Minibinder design against a BppU N-terminal domain-containing protein

This site posed a problem of mixed chemistry: short strands and loops placed charged side chains and exposed backbone beside a tyrosine and several aliphatic residues, so a binder had to cover nonpolar surface while accommodating polar groups. The target was a BppU N-terminal domain-containing protein from Verrucomicrobia bacterium LW23, possibly a single domain of it. All structures and binding effects described here were computed, not measured.

Target sequence: MKLYIDRSSAELLTTEVRVKLGTRIRLDLVFTEGGRPVALKSDATGRLAAKSALVDATYSLDTPSWTPGASAGVYTFIVNVDDPSLIARFTDQPELTFVAEIEWREGGCIYKTPTFRLIVQNRVITE

Starting binder: SERERLERLIAEVRRAEASGDAAATRRAARRLLRELPDLLDDMPVEDPFQIDVLAFVLRIRKGLRAGASSSQ

Co-folded model of the target and the binder:
């Protein structure tokens, strides 16, 4: 799955992200300027996190680091949507929606996307 | 194909824009934005078509923000 950020505005070009409970997904984050991929500084770091509500003290999902991808401007999160604590939040709901943010640090500055919706669809096949 | 679907979604936005119907334009734009990640998923990030699509999307998102604040 690829997500696109406009680097100048820090805006995620999609408004919601949909994933399936019980999976481990590769999420490639592509930084762009005018639609073209652009590399961040070599020491840049990133984090993807989500909460059930902004007031929660703990993250429902937290991917604290990325790996630089093969192409310039691409950074990969391995997102664990199979965490037992996340699975335990589901009973009979077909999906749960979380408030999420991508944060990155570059050149001594901290950047964040606007808050976006992370939708986690419940499993049909269970172990 | 994903290319053909993106071309159709973009054409729908362009038709709505040409008609001057702001509500139809917003609806078409939201359909494009919702499908965009899946349709671009297997495309190389350097593909000229993808770059053009993303440039178009940036313009559309700016228009949606402007329209939301002054939709008179």

The 72-residue binder met the target with its second and third helices and the loop between them. Each step mutated the reference, meaning the best design so far, and was judged against it.

Step 1. I51N replaced a third-helix isoleucine that lay against the target's G35, R36 and P37. Predicted binding was weaker. Asparagine kept only the contact with R36, and binder D41 lost its backbone hydrogen bond to target K2. A polar amide was probably a poor cover for this glycine and proline surface.

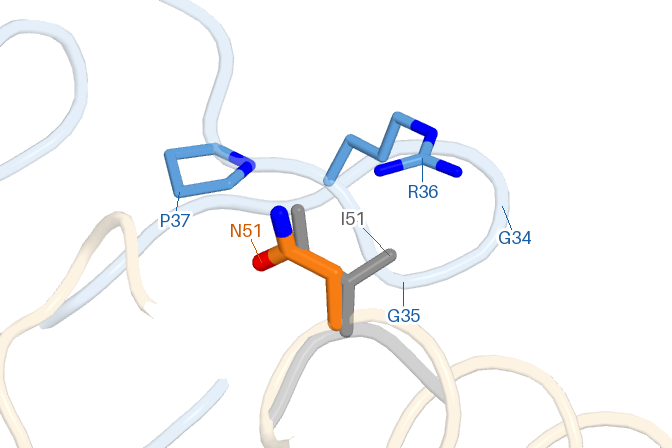
I51N beside target G35, R36 and P37, with the old side chain gray, the new one orange and target residues blue. The close-ups each come from a single predicted structure, whose polar contacts are dashed; the discussion ignores those that don't recur across predictions.

Step 2. L40I/Q50E changed two neighbors of target Y4. L40, in the second helix, touched the ring and bonded through its backbone to target K2; Q50, in the third, touched and hydrogen-bonded to Y4. The predicted effect was negative. These contacts survived and E50 added a salt bridge to K2, but binder D41 lost its backbone bond to that lysine. The cost could not be assigned to either mutation alone.

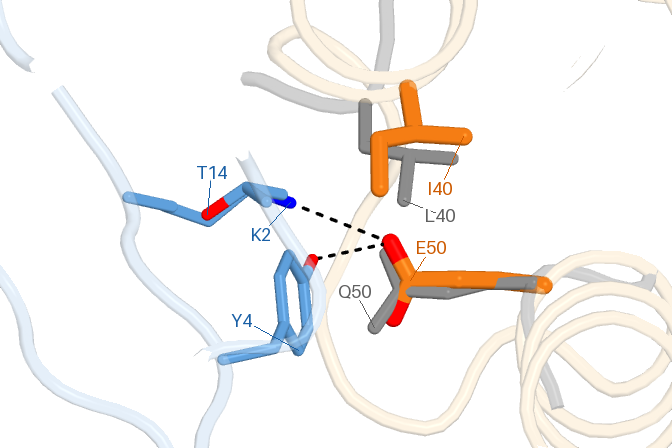
L40I/Q50E with target K2 and Y4.

Step 3. D41S shortened a second-helix aspartate that hydrogen-bonded to target K2 through its own backbone and also reached the K2 backbone with its side chain. Predicted affinity was far lower. Serine retained only the bond made by the binder backbone, and binder I51 slipped off target P37. The carboxylate had probably been securing the start of the target chain.

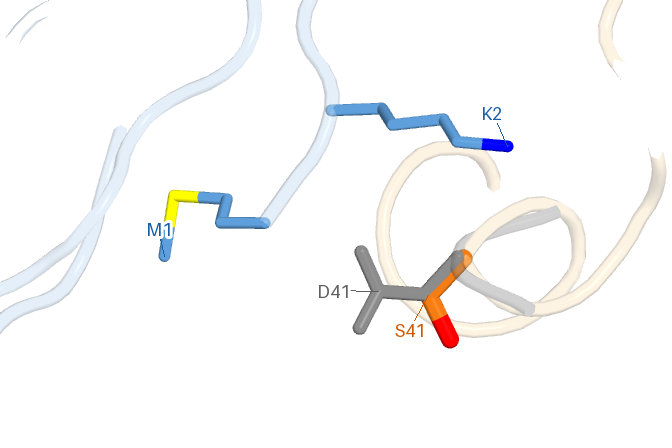
D41S with target M1 and K2.

Step 4. L54F enlarged a third-helix leucine resting on target Y4 and G35. The mutant underperformed in silico. The ring reached target Y4, I5, D6 and L13, but the binder shifted: V45 left target P37 and V74, and Q50 lost its hydrogen bond to Y4. The extra bulk apparently gained contacts at the expense of the original fit.

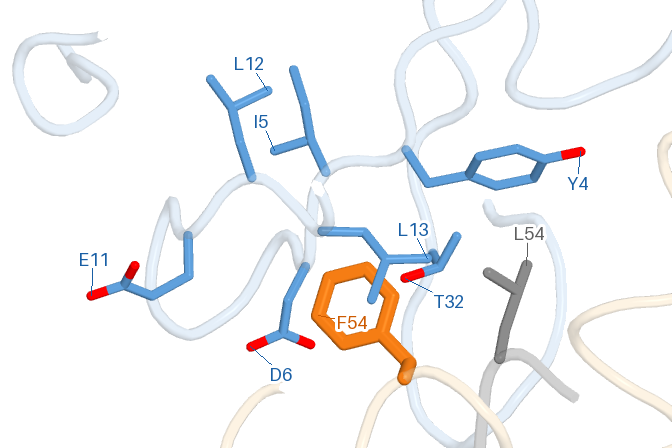
L54F among target Y4, I5, D6 and L13.

Step 5. R61K exchanged a third-helix arginine that lay against target E11 and L13, formed a salt bridge with E11 and hydrogen-bonded to the L12 and L13 backbone. Predicted binding was essentially unchanged, and the reference stayed. Lysine preserved the salt bridge and packing while bonding to the backbone of target L12 and T14, suggesting that another long hydrogen-bond donor could serve here.

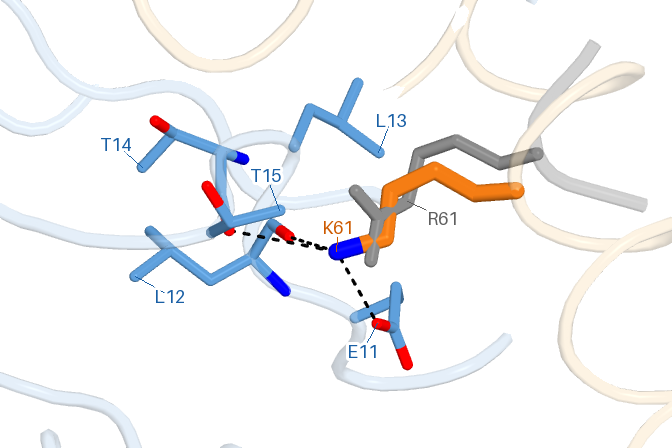
R61K with target E11, L12, L13 and T14.

Step 6. V45F put an aromatic ring in the binder's connecting loop, where valine nestled against target V30, P37 and V74. The mutation was computed to be strongly unfavorable. No reliable binding pose emerged, so new contacts could not be read. Most likely this small hydrophobic patch had no room for phenylalanine.

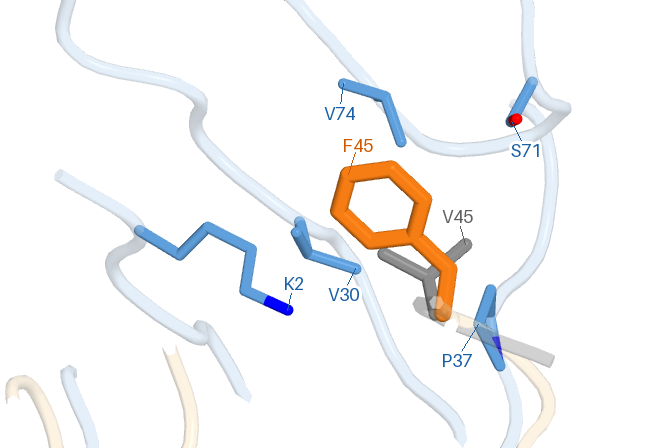
V45F with target V30, P37 and V74.

Step 7. E46R reversed the charge of a loop glutamate that hydrogen-bonded to target S71. Predicted affinity was lower. Arginine lost that bond and only grazed target P37 and A72. Its bulk or positive charge may have been the difficulty, since the missing bond alone need not explain the decline.

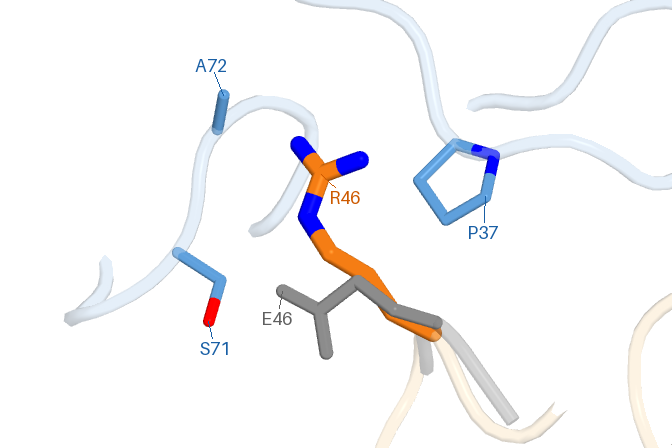
E46R near target P37, S71 and A72.

Step 8. V45L/Q50E lengthened the loop valine on target V30, P37 and V74 and charged the glutamine bonded to target Y4. The pair underperformed in silico. L45 no longer touched V74, while E50 again formed a salt bridge with target K2. As in step 2, binder D41 lost its backbone bond to K2, hinting that the new ion pair disturbed it, although Q50E was not tested alone.

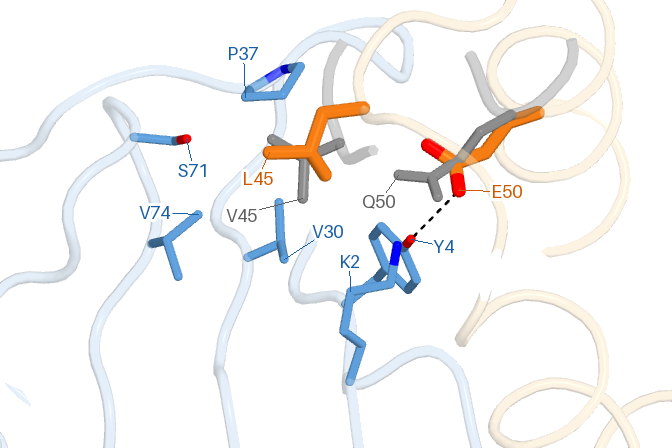
V45L/Q50E with target K2, Y4, V30, P37 and V74.

Step 9. Q50H substituted histidine for the glutamine that touched and hydrogen-bonded to target Y4. Predicted binding was stronger, and this design became the reference. Histidine made the same contacts, so they did not explain the gain. A flat, less flexible imidazole may have fitted the tyrosine better while still providing a hydrogen bond.

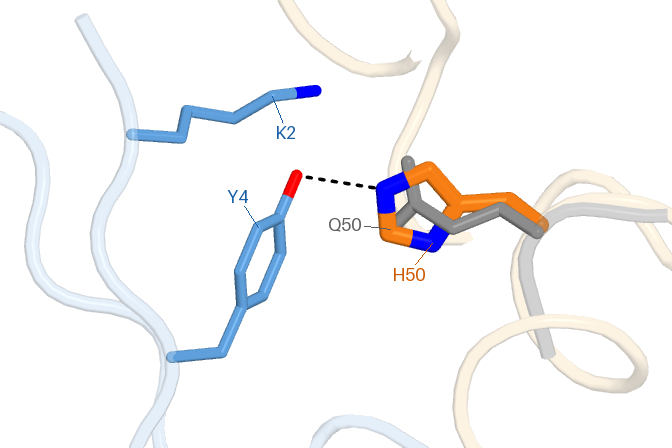
Q50H with target K2 and Y4.

Step 10. H50E/A55L replaced the histidine on target Y4 and enlarged a third-helix alanine that only brushed target G34 and G35. The predicted effect was strongly negative. The complex had no dependable pose. Earlier E50 designs had kept theirs, so leucine crowding the glycine loop was a plausible cause, but the mutations were not separated.

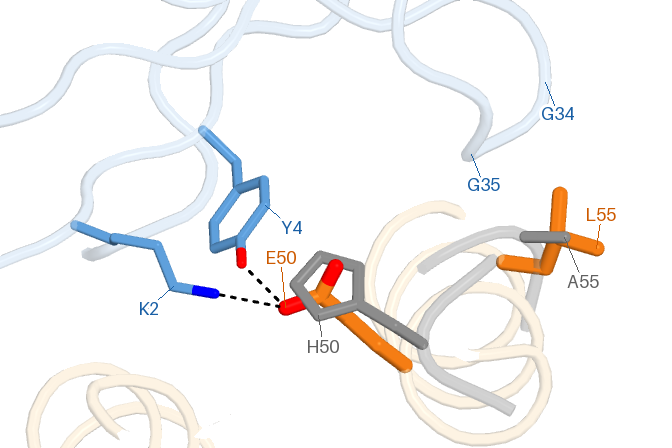
H50E/A55L with target Y4, G34 and G35.

Step 11. L54N placed an amide where leucine covered target Y4 and G35. Predicted affinity was much lower. The binder again could not be placed with confidence. Asparagine is close to leucine in size, which suggested that this central position needed nonpolar character as well as suitable bulk.

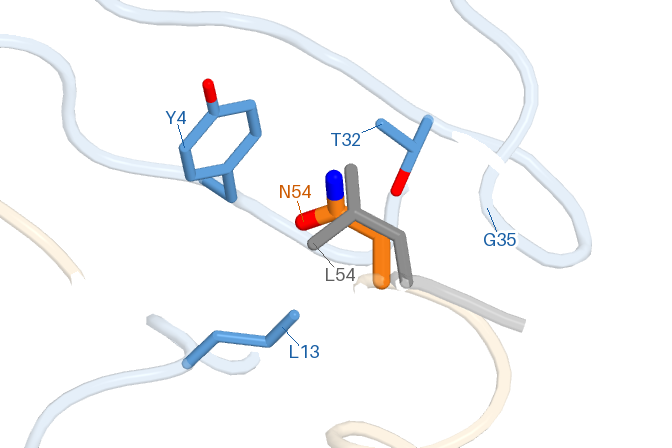
L54N with target Y4 and G35.

Step 12. P37Q replaced the binder's own proline, which sat in the second helix against target T14. This was computed to be highly unfavorable. Glutamine scarcely reached T14; farther away, binder L58 left target D6 and binder R65 lost its salt bridge to target E11. These distant losses suggested that the proline helped set the helix geometry.

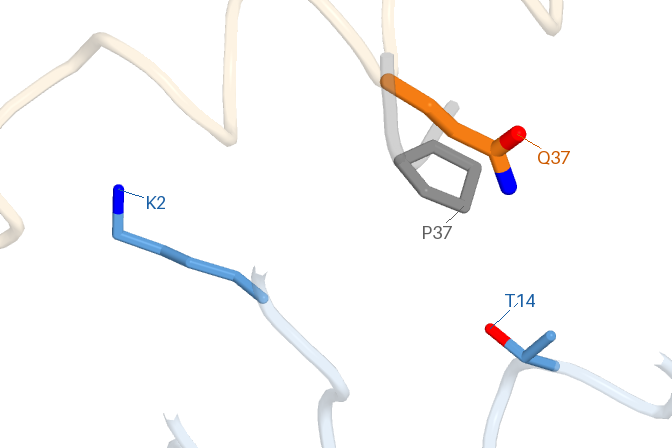
Binder P37Q near target K2 and T14.

Step 13. D41S was tried on the H50 reference, where the aspartate side chain bonded to the backbone of target M1 and K2, and its own backbone to K2. The predicted effect was negative. Serine kept the M1 bond and its own backbone bond, but its side chain missed K2. New contacts from binder L36 and P37 did not compensate, again pointing to a need for the carboxylate.

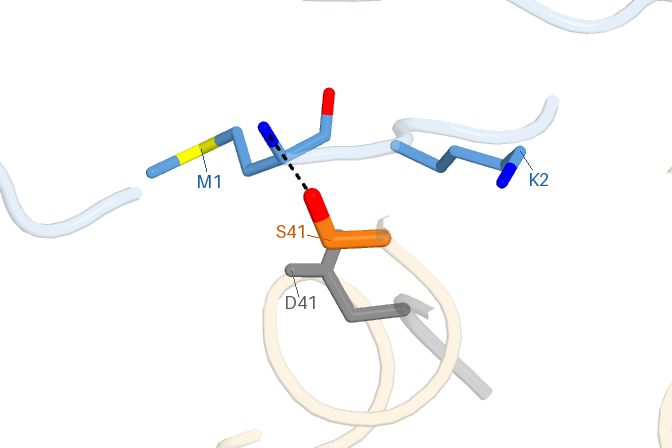
D41S in the H50 design, with target M1 and K2.

Step 14. D41M offered a longer, nonpolar replacement for the same aspartate on the target's M1 and K2 backbone. Predicted binding was weaker. Only the bond from the binder backbone to K2 remained. Methionine is a poor hydrogen-bond acceptor, so length without suitable polarity was apparently no substitute.

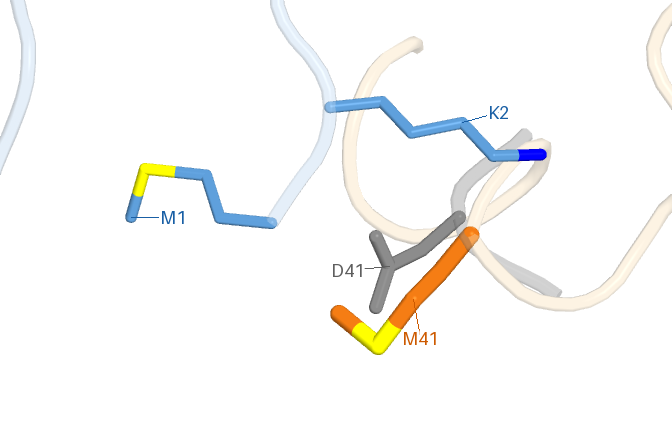
D41M with target M1 and K2.

Step 15. L58Q/R61Q changed two third-helix residues. In the reference, L58 touched target D6, L13 and G34, while R61 formed a salt bridge with target E11, lay against L13 and bonded to its backbone. The pair outperformed in silico and was carried forward. Q58 hydrogen-bonded to target T32, and Q61 kept the L13 contacts without the salt bridge. Binder H50 gained a hydrogen bond to target K2, and binder R65 one to the target L12 backbone. Neutral amides seemed to suit this polar edge, though neither mutation could be credited alone.

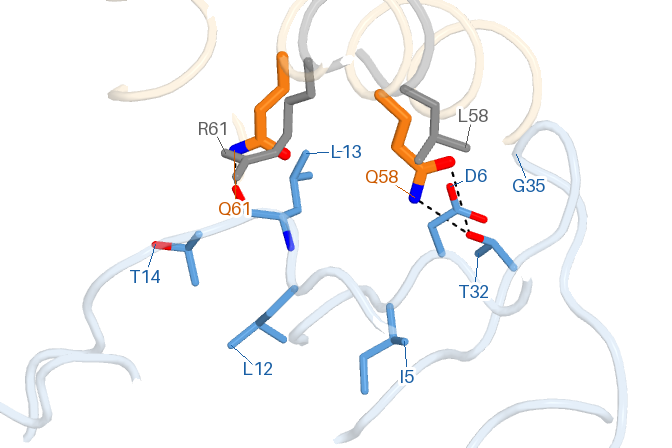
L58Q/R61Q with target D6, L12, L13 and T32.

Step 16. L36T shortened a second-helix leucine that leaned on target L13. Predicted affinity was higher, making this the new reference. Threonine hardly touched L13, and binder Q61 took over from R65 in bonding to the target L12 backbone. The smaller side chain may have let that loop settle against the third helix, but the contacts gave no firm explanation.

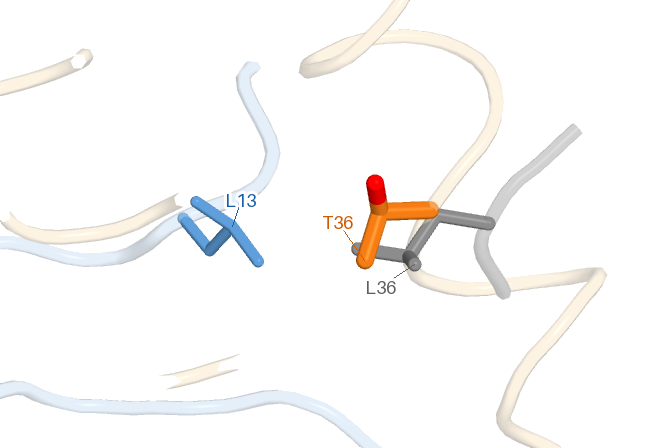
L36T beside target L13.

Step 17. L54I moved the branch point of the leucine on target Y4 and G35. The predicted effect was neutral, so leucine was retained. Isoleucine held both contacts and added target T32, while binder L40 lost touch with Y4. An aliphatic side chain of the same volume appeared to fill the space equally well.

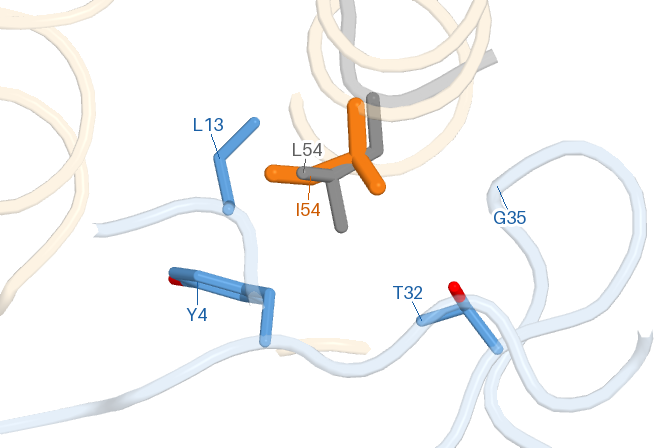
L54I with target Y4, T32 and G35.

Step 18. L54F revisited the leucine on target Y4 and G35, now in the T36 reference. Predicted binding was much weaker. Phenylalanine additionally reached target L13 and T32, but binder L40 left Y4, H50 lost its bond to target K2, and I51 left target P37. As in step 4, the ring seemed to push neighboring residues out of place.

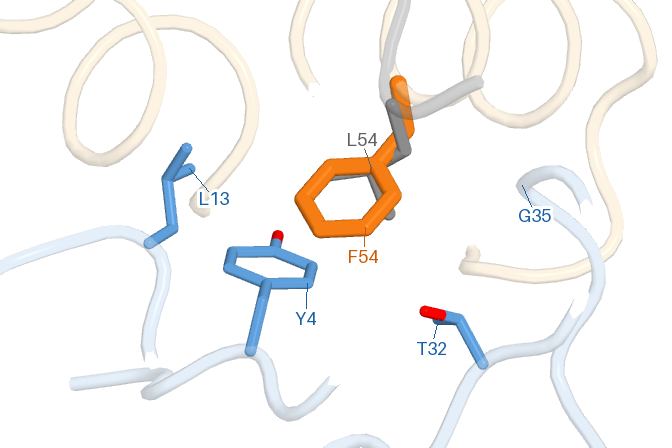
L54F in the T36 design, with target Y4, L13, T32 and G35.

Step 19. E46D shortened the loop glutamate bonded to target S71. Predicted affinity was about the same, and the reference stood. Aspartate made no persistent target contact, and binder I51 lost contact with target P37. The S71 bond therefore looked dispensable, making charge or bulk the likelier explanation for step 7.

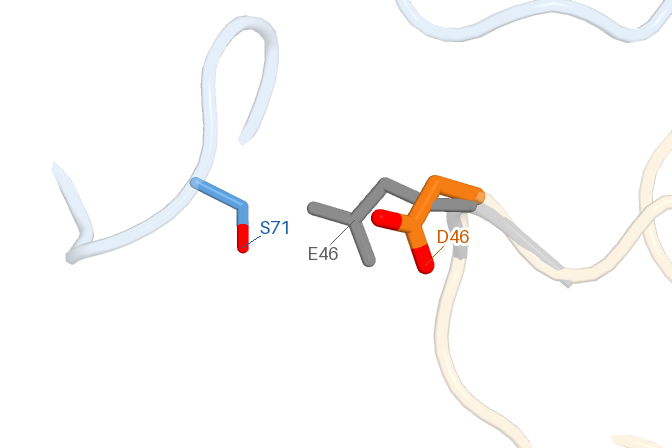
E46D near target S71.

The best design was the reference from step 16, carrying L36T/Q50H/L58Q/R61Q. Its predicted binding was much stronger than that of the starting design, and its interface was modelled with confidence.

Final binder: SERERLERLIAEVRRAEASGDAAATRRAARRLLRETPDLLDDMPVEDPFHIDVLAFVQRIQKGLRAGASSSQ

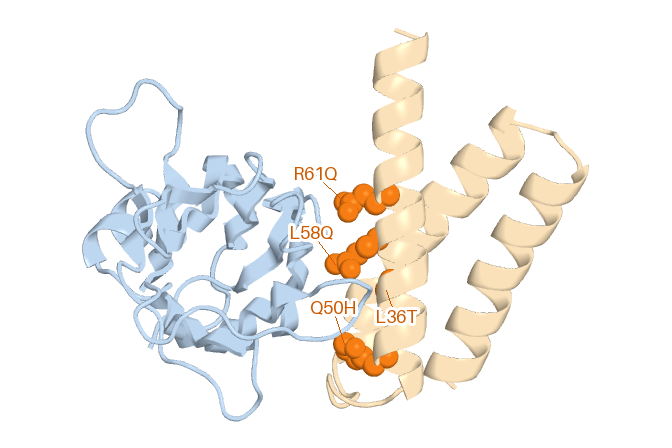
The final complex, with the target pale blue, the binder pale orange and side chains that differ from the start as orange spheres.

The predictions favored a closely fitted aliphatic center: binder V45 on target V30, P37 and V74, I51 along target G35 to P37, and leucine or isoleucine at 54 on target Y4 and G35. Beside it, they favored histidine at 50 against Y4 and aspartate at 41 on the backbone at the target's N-terminus. Binder L40 and M43 also held target K2 through their backbones, and proline was preferred to glutamine at binder position 37.

At the other end, the predictions favored glutamines at 58 and 61, tested only together, bonding to target T32 and the L12 backbone, with threonine in place of leucine at 36. Binder R65 remained paired with target E11, whereas position 61 needed no charge, and either acidic residue served at 46.

The predictions argued against phenylalanine at 45 or 54, asparagine at 51 or 54, serine or methionine at 41, and arginine at 46. Every design with glutamate at 50 also underperformed in silico, although each carried a second mutation. Overall, they favored preserving the central fit and the bonds to target K2 over adding bulk or a new salt bridge.